The chemical problem on this DUF2726 domain-containing protein from Xanthomonadaceae is how to grip a surface that mixes hydrocarbon with polar backbone. Its strands present Leu22, Thr23 and Ile32, while the surrounding loops carry Pro25, Pro36, Pro40, Val68 and Leu69, along with charges at Asp27 and Lys71. A binder has to cover the greasy parts without leaving buried polar groups unpaired.

The target sequence is: MYREFVMSSLTADLKANGYAVLTSPSDDVDWIVSKPNVQPFAVEFRSYKNLRYFLDSPYSKGRRKARVLGKALPIYCVGVDSDDERIAVDRGLIRKLGSYASQLKLKEYVAA

The starting binder, a helical miniprotein of 82 residues, is: MLENLLILIDAYINAFEKKGDEEAPKFKDSEFKGLLKVISEYVSEEVYEEIREVYKENAGKNYLEAFRRIKEILEKELEEQQ

Modelled complex:
Amino acid sequence: MYREFVMSSLTADLKANGYAVLTSPSDDVDWIVSKPNVQPFAVEFRSYKNLRYFLDSPYSKGRRKARVLGKALPIYCVGVDSDDERIAVDRGLIRKLGSYASQLKLKEYVAA
Amino acid sequence: MLENLLILIDAYINAFEKKGDEEAPKFKDSEFKGLLKVISEYVSEEVYEEIREVYKENAGKNYLEAFRRIKEILEKELEEQQ
């Protein structure tokens, strides 16, 4: 329920910034995001009981490459705490969202 | 830009090669059609129709071969633009 709301909201924000959001062909990431003049990147959603665990992990520290897809694609993670209805978003992905980040109306961001 | 589209196509090729050419559990025909719509924003109508024919020839058969052929089409187009 909350994870789907986050994914839908983030998809809308990415589309508002001119990105297409595609289902990943690999099980290792959820999305591949593309825009003609921007190098493609991947997005991975990770569930946490406490977002502090995400903040302390390497996943919040800007994962920059994904060899699983055969290219050096940046991977940006979103930590989701469905019980508290909070998220933490990789700083690299926040930069892609730009001013539209406030349109998510989500309770919390984390800059990595 | 065609370079960024090629990077995207290569991601699909690599994912299928790692799974074997017939095991892509997250890739459905509807998702390939969605990818075709994205591709239409990068290429001319003539190139897009060529790519659509590749899809038609490979739908329900071998998506890896479809993506490899699409890559060849795009590489040729990129070379001709230079």
């Amino acid at each position: 329920m909350y994870r789907e709301f986050v994914m839908s909201s983030l998809t809308a924000d990415l589309k508002a910034n001119g990105y297409a959001v595609l289902t990943s062909p690999s099980d290792d990431v959820d999305w591949i995001v593309s825009k003609p003049n921007v190098q493609p990147f991947a997005v991975e959603f990770r569930s946490y009981k406490n977002l502090r665990y995400f903040l302390d992990s390497p996943y919040s520290k800007g994962r920059r490459k994904a060899r699983v897809l055969g290219k050096a694609l940046p991977i940006y993670c979103v930590g989701v705490d469905s019980d508290d209805e909070r998220i933490a978003v990789d700083r690299g992905l926040i930069r892609k969202l730009g001013s539209y980040a406030s349109q998510l109306k989500l309770k919390e961001y984390v800059a990595a | 830009m065609l370079e960024n589209l090629l990077i995207l196509i290569d991601a699909y090729i690599n994912a299928f090669e790692k799974k074997g050419d017939e095991e892509a559990p997250k890739f459905k025909d509807s998702e390939f059609k969605g990818l075709l719509k994205v591709i239409s924003e990068y290429v001319s109508e003539e190139v897009y129709e060529e790519i659509r024919e590749v899809y038609k020839e490979n739908a329900g058969k071998n998506y890896l071969e479809a993506f490899r052929r699409i890559k060849e089409i795009l590489e040729k187009e990129l070379e001709e633009q230079q």

The structures and the verdicts on binding drawn from them are all computed, not measured. The binder initially meets the target through its N-terminus and its first and third helices. Every replacement is made in the binder, and each mutant is compared with the reference, the best design up to that point.

With N4I, N14G, E31M and Y42H together, predicted affinity is far lower, and no reliable complex emerges. In the reference, binder Asn4 hydrogen-bonds to the target backbone at Pro36 and Val38, and Asn14 does so at Leu69. Neither isoleucine nor glycine can supply such side-chain bonds. The packing of Glu31 on target Thr23 and Tyr42 on target Pro36 is also at stake, so no single replacement can be blamed.

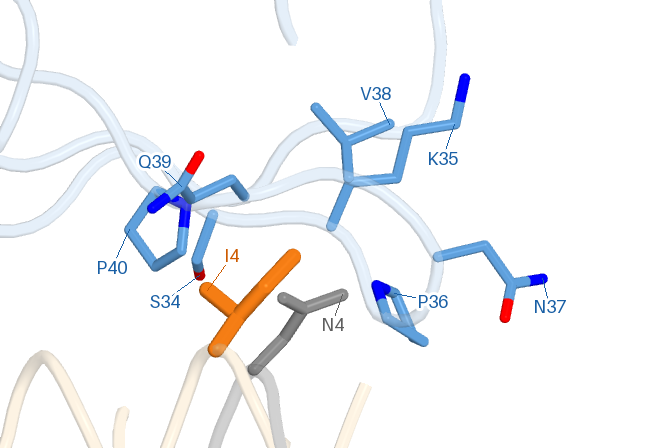
N4I overlaid on the reference pose near target Pro36, Val38 and Pro40, with the old side chain gray, the new one orange and target residues blue. Only one of the repeated predictions is pictured each time, with dashes for its possible hydrogen bonds; some don't hold up in repeat predictions, and the text doesn't count them.

Pairing N4Q with K18L also decreases predicted affinity sharply, leaving the placement uncertain. Glutamine keeps the amide of binder Asn4 but carries it one carbon farther out, perhaps too far for the target loop. Leucine gives up the hydrogen bond from Lys18 to the backbone of target Arg67.

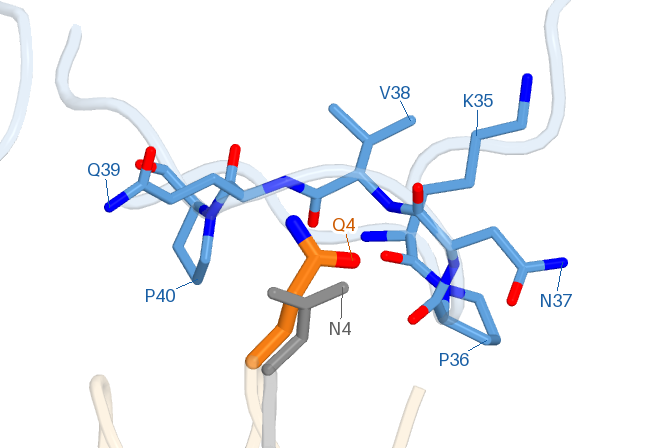
N4Q on the reference pose, beside target Pro36, Val38 and Pro40.

M1S alone is expected to reduce affinity greatly, and the model cannot dock this mutant convincingly. Binder Met1 lies against target Pro36, a ring that serine is too short and polar to cover in the same way. The starting interface may be marginal enough to depend on this terminal contact.

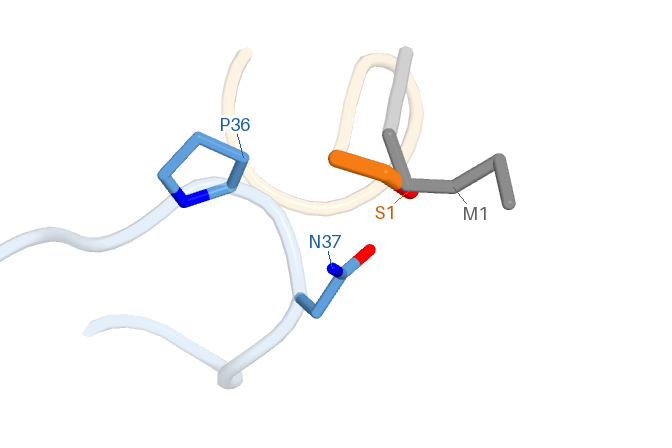
M1S on the reference pose, near target Pro36 and Asn37.

For N4S, I7L, D10E and K26S, predicted affinity is again much lower, with no dependable pose. Serine shortens the hydrogen-bonding side chain at binder position 4, leucine reshapes the contact with target Pro40, and glutamate lengthens the acid paired with target Lys71. Binder Lys26 has no steady partner to lose. These effects cannot be separated.

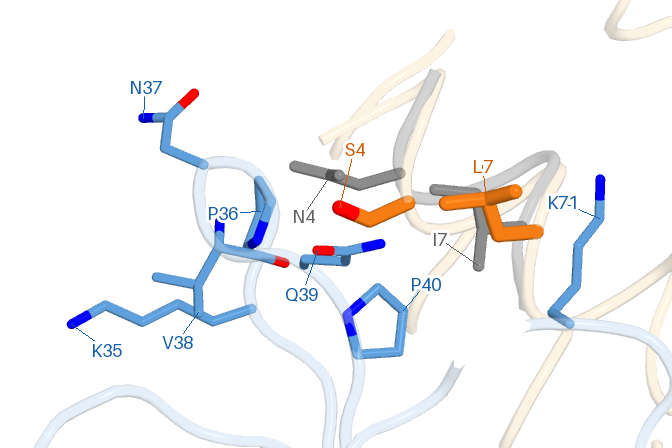
N4S and I7L on the reference pose, with target Pro36, Val38, Pro40 and Lys71.

Predicted affinity decreases with I7W and P25Y. Where binder Ile7 rests on target Pro40, tryptophan also reaches Val68, Leu69, Lys71 and Leu73 and hydrogen-bonds to the Val68 backbone. But the binder shifts, and its Asn4 trades both backbone bonds for one to target Lys71. Binder position 25 stays clear of the target. The indole seems to gain its contacts at the expense of the original register.

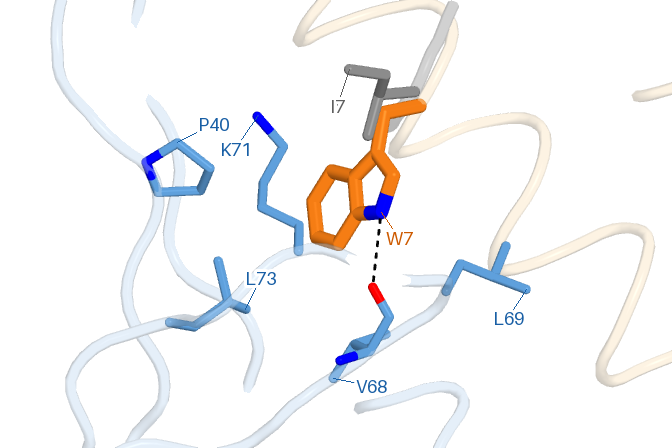
I7W with the old binder laid onto the new pose, among target Pro40, Val68, Leu69, Lys71 and Leu73.

G34Q is expected to enhance affinity, and this mutant becomes the reference. Glycine in the third helix makes no lasting contact, and glutamine only grazes target Leu22. Elsewhere, binder Lys26 gains a salt bridge to target Asp27 while Asp10 loses its bridge to target Lys71. The contacts hardly explain the gain, though removing a glycine may steady the helix.

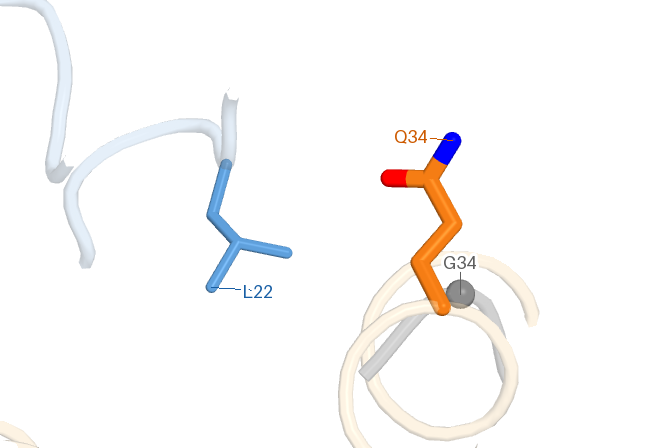
G34Q beside target Leu22.

Exchanging isomers with I7L and L8I increases predicted affinity, and both are carried forward. Binder Leu7 keeps target Pro40 and adds Ala72, while position 8 turns from target Leu22 toward Ile32 and Pro40. Binder Ala15 gains target Ser26, although the Lys26 salt bridge and the bond from Asn4 to target Pro36 disappear. Since side-chain volume is unchanged, a better fit of the branches is the likely reason.

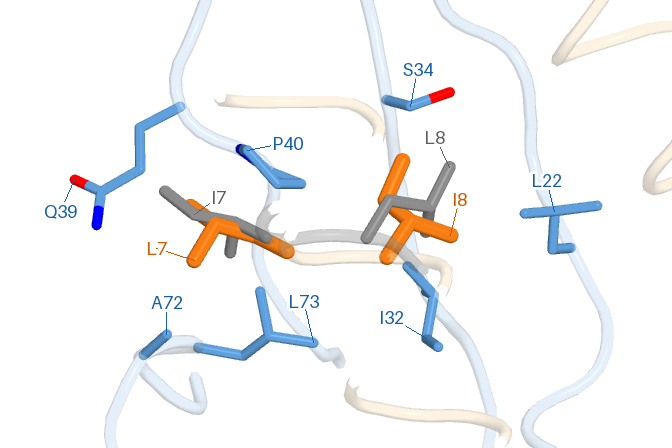
L8I and I7L near target Leu22, Ile32, Pro40 and Ala72.

Predicted affinity is far lower for V38A. Binder Val38, on the third helix, sits against target Leu22, whereas alanine only brushes that residue and Ala20. Removing two methyl groups probably leaves a gap over the hydrophobic strand, and here the loss belongs to a single replacement.

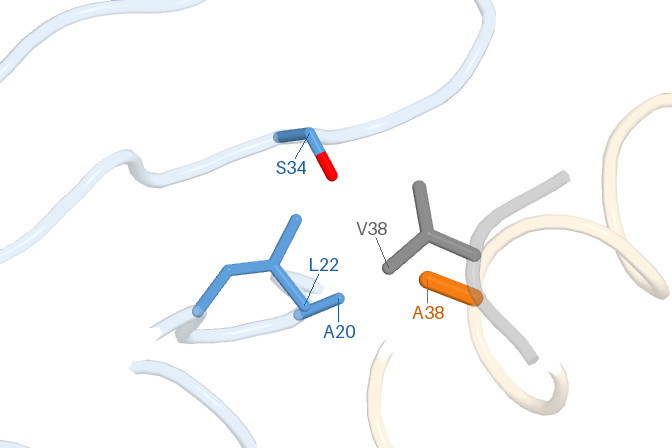
V38A facing target Ala20, Leu22 and Ser34.

The combination of M1R and Q34E gives lower predicted affinity. Arginine, like the methionine it replaces, scarcely meets target Asn37. In the current reference, however, binder Gln34 hydrogen-bonds to the backbone of target Thr23, and glutamate merely skims Leu22. A carboxylate has the same reach as the amide but cannot donate a hydrogen bond, which may account for the loss.

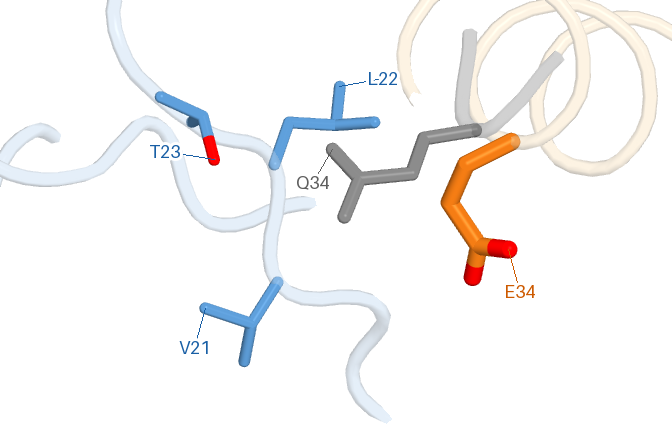
Q34E beside target Val21, Leu22 and Thr23.

A11L together with V38A decreases predicted affinity steeply. Binder Ala11 lightly touches target Pro25, Ile32, Leu69 and Leu73; leucine instead leans on Lys71. Binder Tyr12 and Ala15 lose their contacts with target Ile32 and Ser26, and Ala38 again falls short of packing on target Leu22. Because V38A is so costly alone, this mutant says little about Leu11.

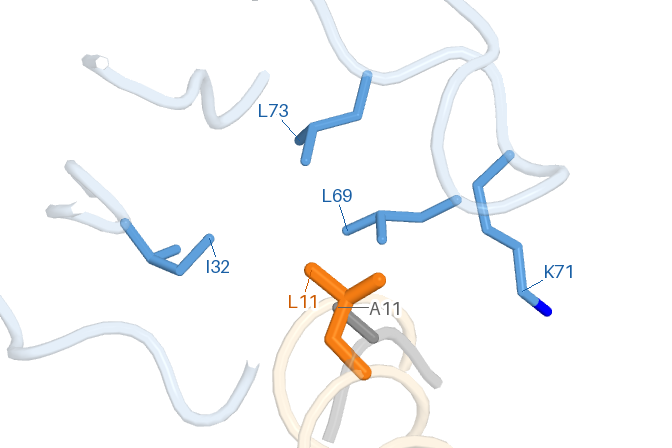
A11L among target Ile32, Leu69, Lys71 and Leu73.

Q34L with E41Q is expected to reduce affinity substantially. Both new side chains make closer contacts, Leu34 with target Leu22 and Gln41 with target Pro36. Yet the hydrogen bond to target Thr23 is gone, and binder Tyr12 and Ala15 again slip from target Ile32 and Ser26. The added packing apparently does not compensate.

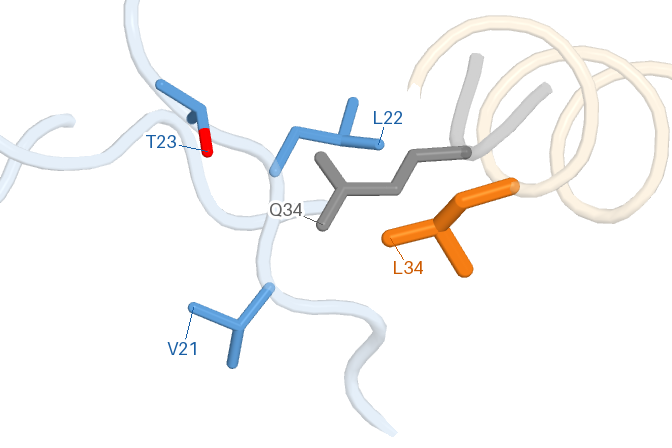
Q34L next to target Val21, Leu22 and Thr23.

With E31N and Q34V, predicted affinity is much lower as well. Binder position 31 goes from packing on target Thr23 to hydrogen-bonding with it, while Val34 settles on target Leu22 and gives up the backbone bond. Losing that bond is common to the glutamate, leucine and valine mutants, which suggests it matters, although each carries a second replacement.

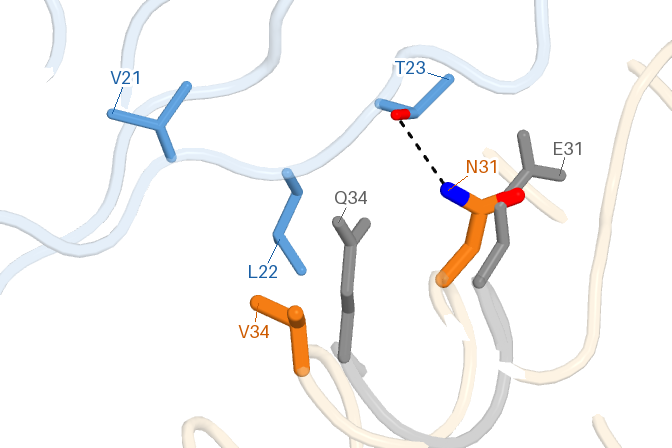
Q34V and E31N along target Val21, Leu22 and Thr23.

Introducing N4L, A11W, N14L and A15Y brings a large decrease in predicted affinity and no trustworthy complex. Leucine removes the bond from binder Asn4 to target Val38, while Asn14 has only a glancing contact with target Gly70 to lose. The aromatic rings replace alanines that already touch target Pro25, so crowding along the first helix is plausible.

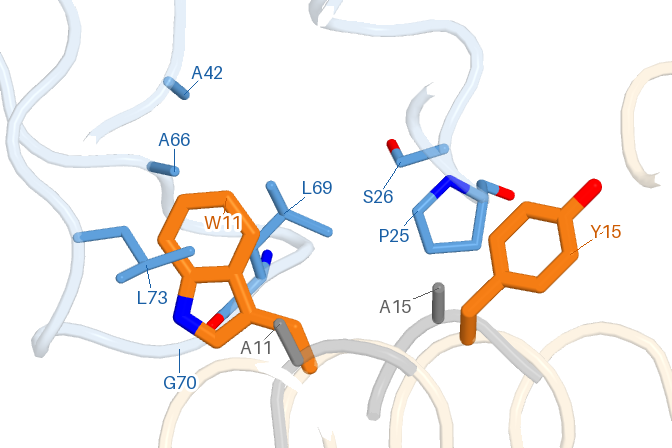
A11W and A15Y on the reference pose, near target Pro25, Ser26, Leu69 and Leu73.

I8F and E41V likewise make predicted affinity far lower, without a settled binding mode. Binder Ile8 fits against target Ile32 and Pro40, where a rigid phenyl ring may be too large. Glu41 is only a marginal neighbor of target Pro36, but valine is a poorer helix former and could contribute.

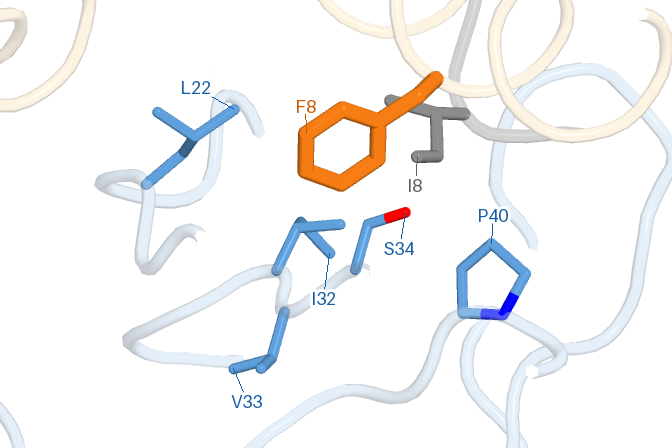
I8F near target Leu22, Ile32, Ser34 and Pro40.

Predicted affinity increases with A11L and N14I, giving a new reference. With binder Val38 intact, Leu11 now packs against target Ile32, Val68, Leu69 and Lys71, and Ile14 adds a contact with Leu69 that asparagine lacked. Binder Glu41 closes on target Pro36, though Leu7, Tyr12 and Ala15 give up some packing. The two aliphatic side chains appear to fill the space between target strand and loop, and they share the credit.

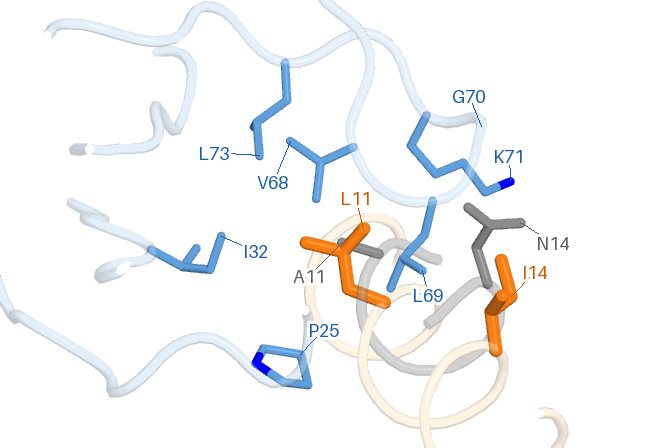
A11L and N14I against target Ile32, Val68, Leu69 and Lys71.

For M1S, E23Y, L35V and L78K, predicted affinity is higher, and the whole set is kept. Binder Tyr23, in the second helix, covers target Pro25 where glutamate made no stable contact; aromatic rings generally pack well on proline. Binder Lys19 also gains a salt bridge to target Asp27. Against this, Val35 loosens the contact with target Leu22, Ser1 loses a backbone bond to target Asn37, and position 78 remains off the interface. Tyr23 is a plausible contributor but is not isolated. M1S, damaging earlier, is tolerated in this setting.

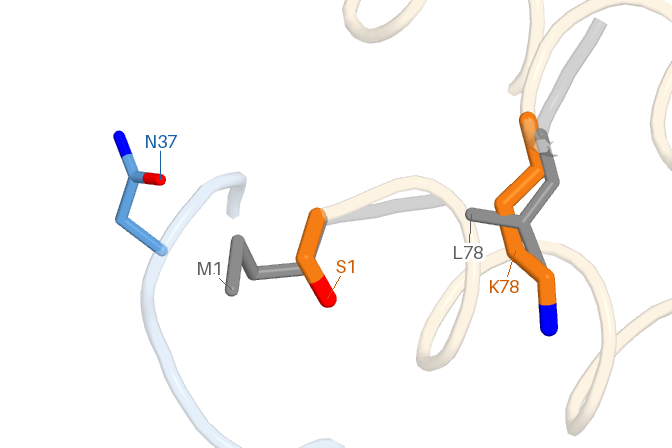
M1S and L78K, with target Asn37.

Y12F leaves predicted affinity essentially unchanged, so the reference stands. Binder Tyr12 rests on target Pro25 and hydrogen-bonds to the Thr23 backbone. Phenylalanine loses that bond but keeps the proline and adds target Leu22. Either the hydroxyl contributes little or the new packing offsets its loss.

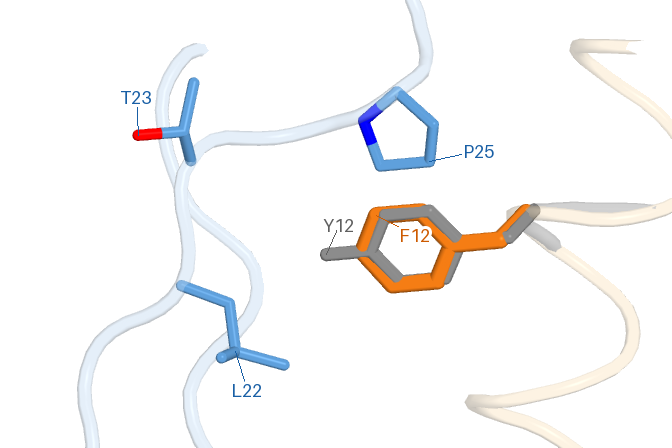
Y12F beside target Leu22, Thr23 and Pro25.

N4L, A15D, K18D and E41S are expected to reduce affinity severely, and the pose is no longer well defined. Binder position 4 again loses its ability to bond to target Val38. Aspartate at 15 would put a charge against target Pro25, near acidic Asp27, and serine at 41 offers less cover for target Pro36. Binder Lys18 has only a faint contact with target Leu69 to surrender.

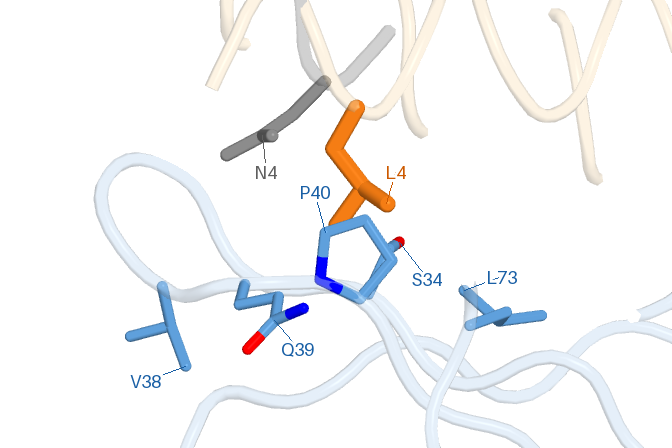
N4L on the reference pose, near target Ser34, Val38 and Pro40.

With K18E and E41D, predicted affinity stays about the same, and neither is adopted. Binder position 18 still just brushes target Leu69 despite the reversed charge, and the shorter Asp41 still packs on target Pro36. Both positions seem to allow some freedom.

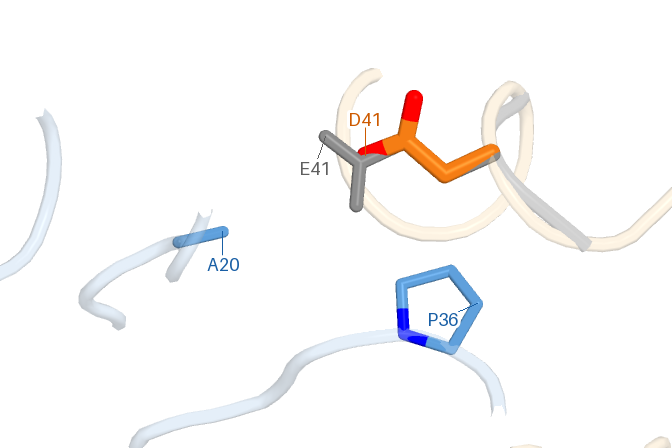
E41D near target Ala20 and Pro36.

The best design overall is therefore the mutant that adds M1S, E23Y, L35V and L78K to the earlier G34Q, I7L, L8I, A11L and N14I. Its predicted affinity is far higher than that of the starting binder, and its interface is modelled with confidence.

Its sequence is: SLENLLLIIDLYIIAFEKKGDEYAPKFKDSEFKQVLKVISEYVSEEVYEEIREVYKENAGKNYLEAFRRIKEILEKEKEEQQ

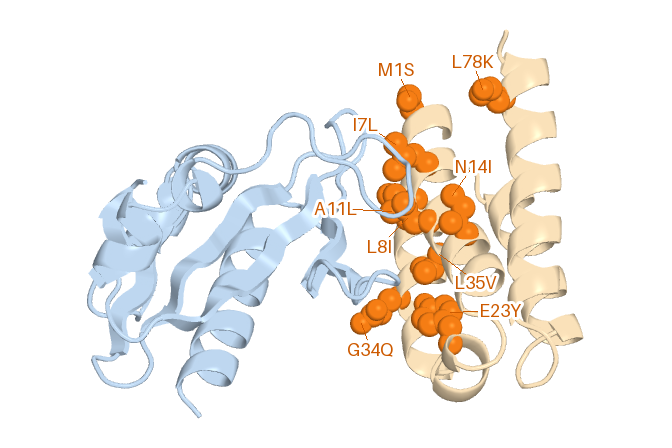
The final complex, with the target pale blue, the binder pale orange and side chains that differ from the start as orange spheres.

The predictions favor a first helix with medium-sized aliphatic side chains at binder positions 7, 8, 11 and 14, covering target Pro40, Ile32, Val68, Leu69 and Lys71. Binder Val38 should keep its hold on target Leu22, the clearest requirement shown by a single replacement. Target Pro25 suits an aromatic ring at 12, tyrosine at 23 and a small alanine at 15, while binder Glu41 and Tyr42 cover target Pro36.

Around this core, the models favor amides that reach the target backbone: binder Asn4 to Val38 and Gln34 to Thr23. Every mutant that replaces either has lower predicted affinity, though always alongside other changes. Salt bridges from binder Asp10 to target Lys71 and from Lys19 to target Asp27 complete the interface, but gains also occur when such bridges are lost, so they seem secondary. The changes to avoid are trimming Val38, replacing the two amides and, more tentatively, putting bulky aromatics at 7, 8, 11 or 15.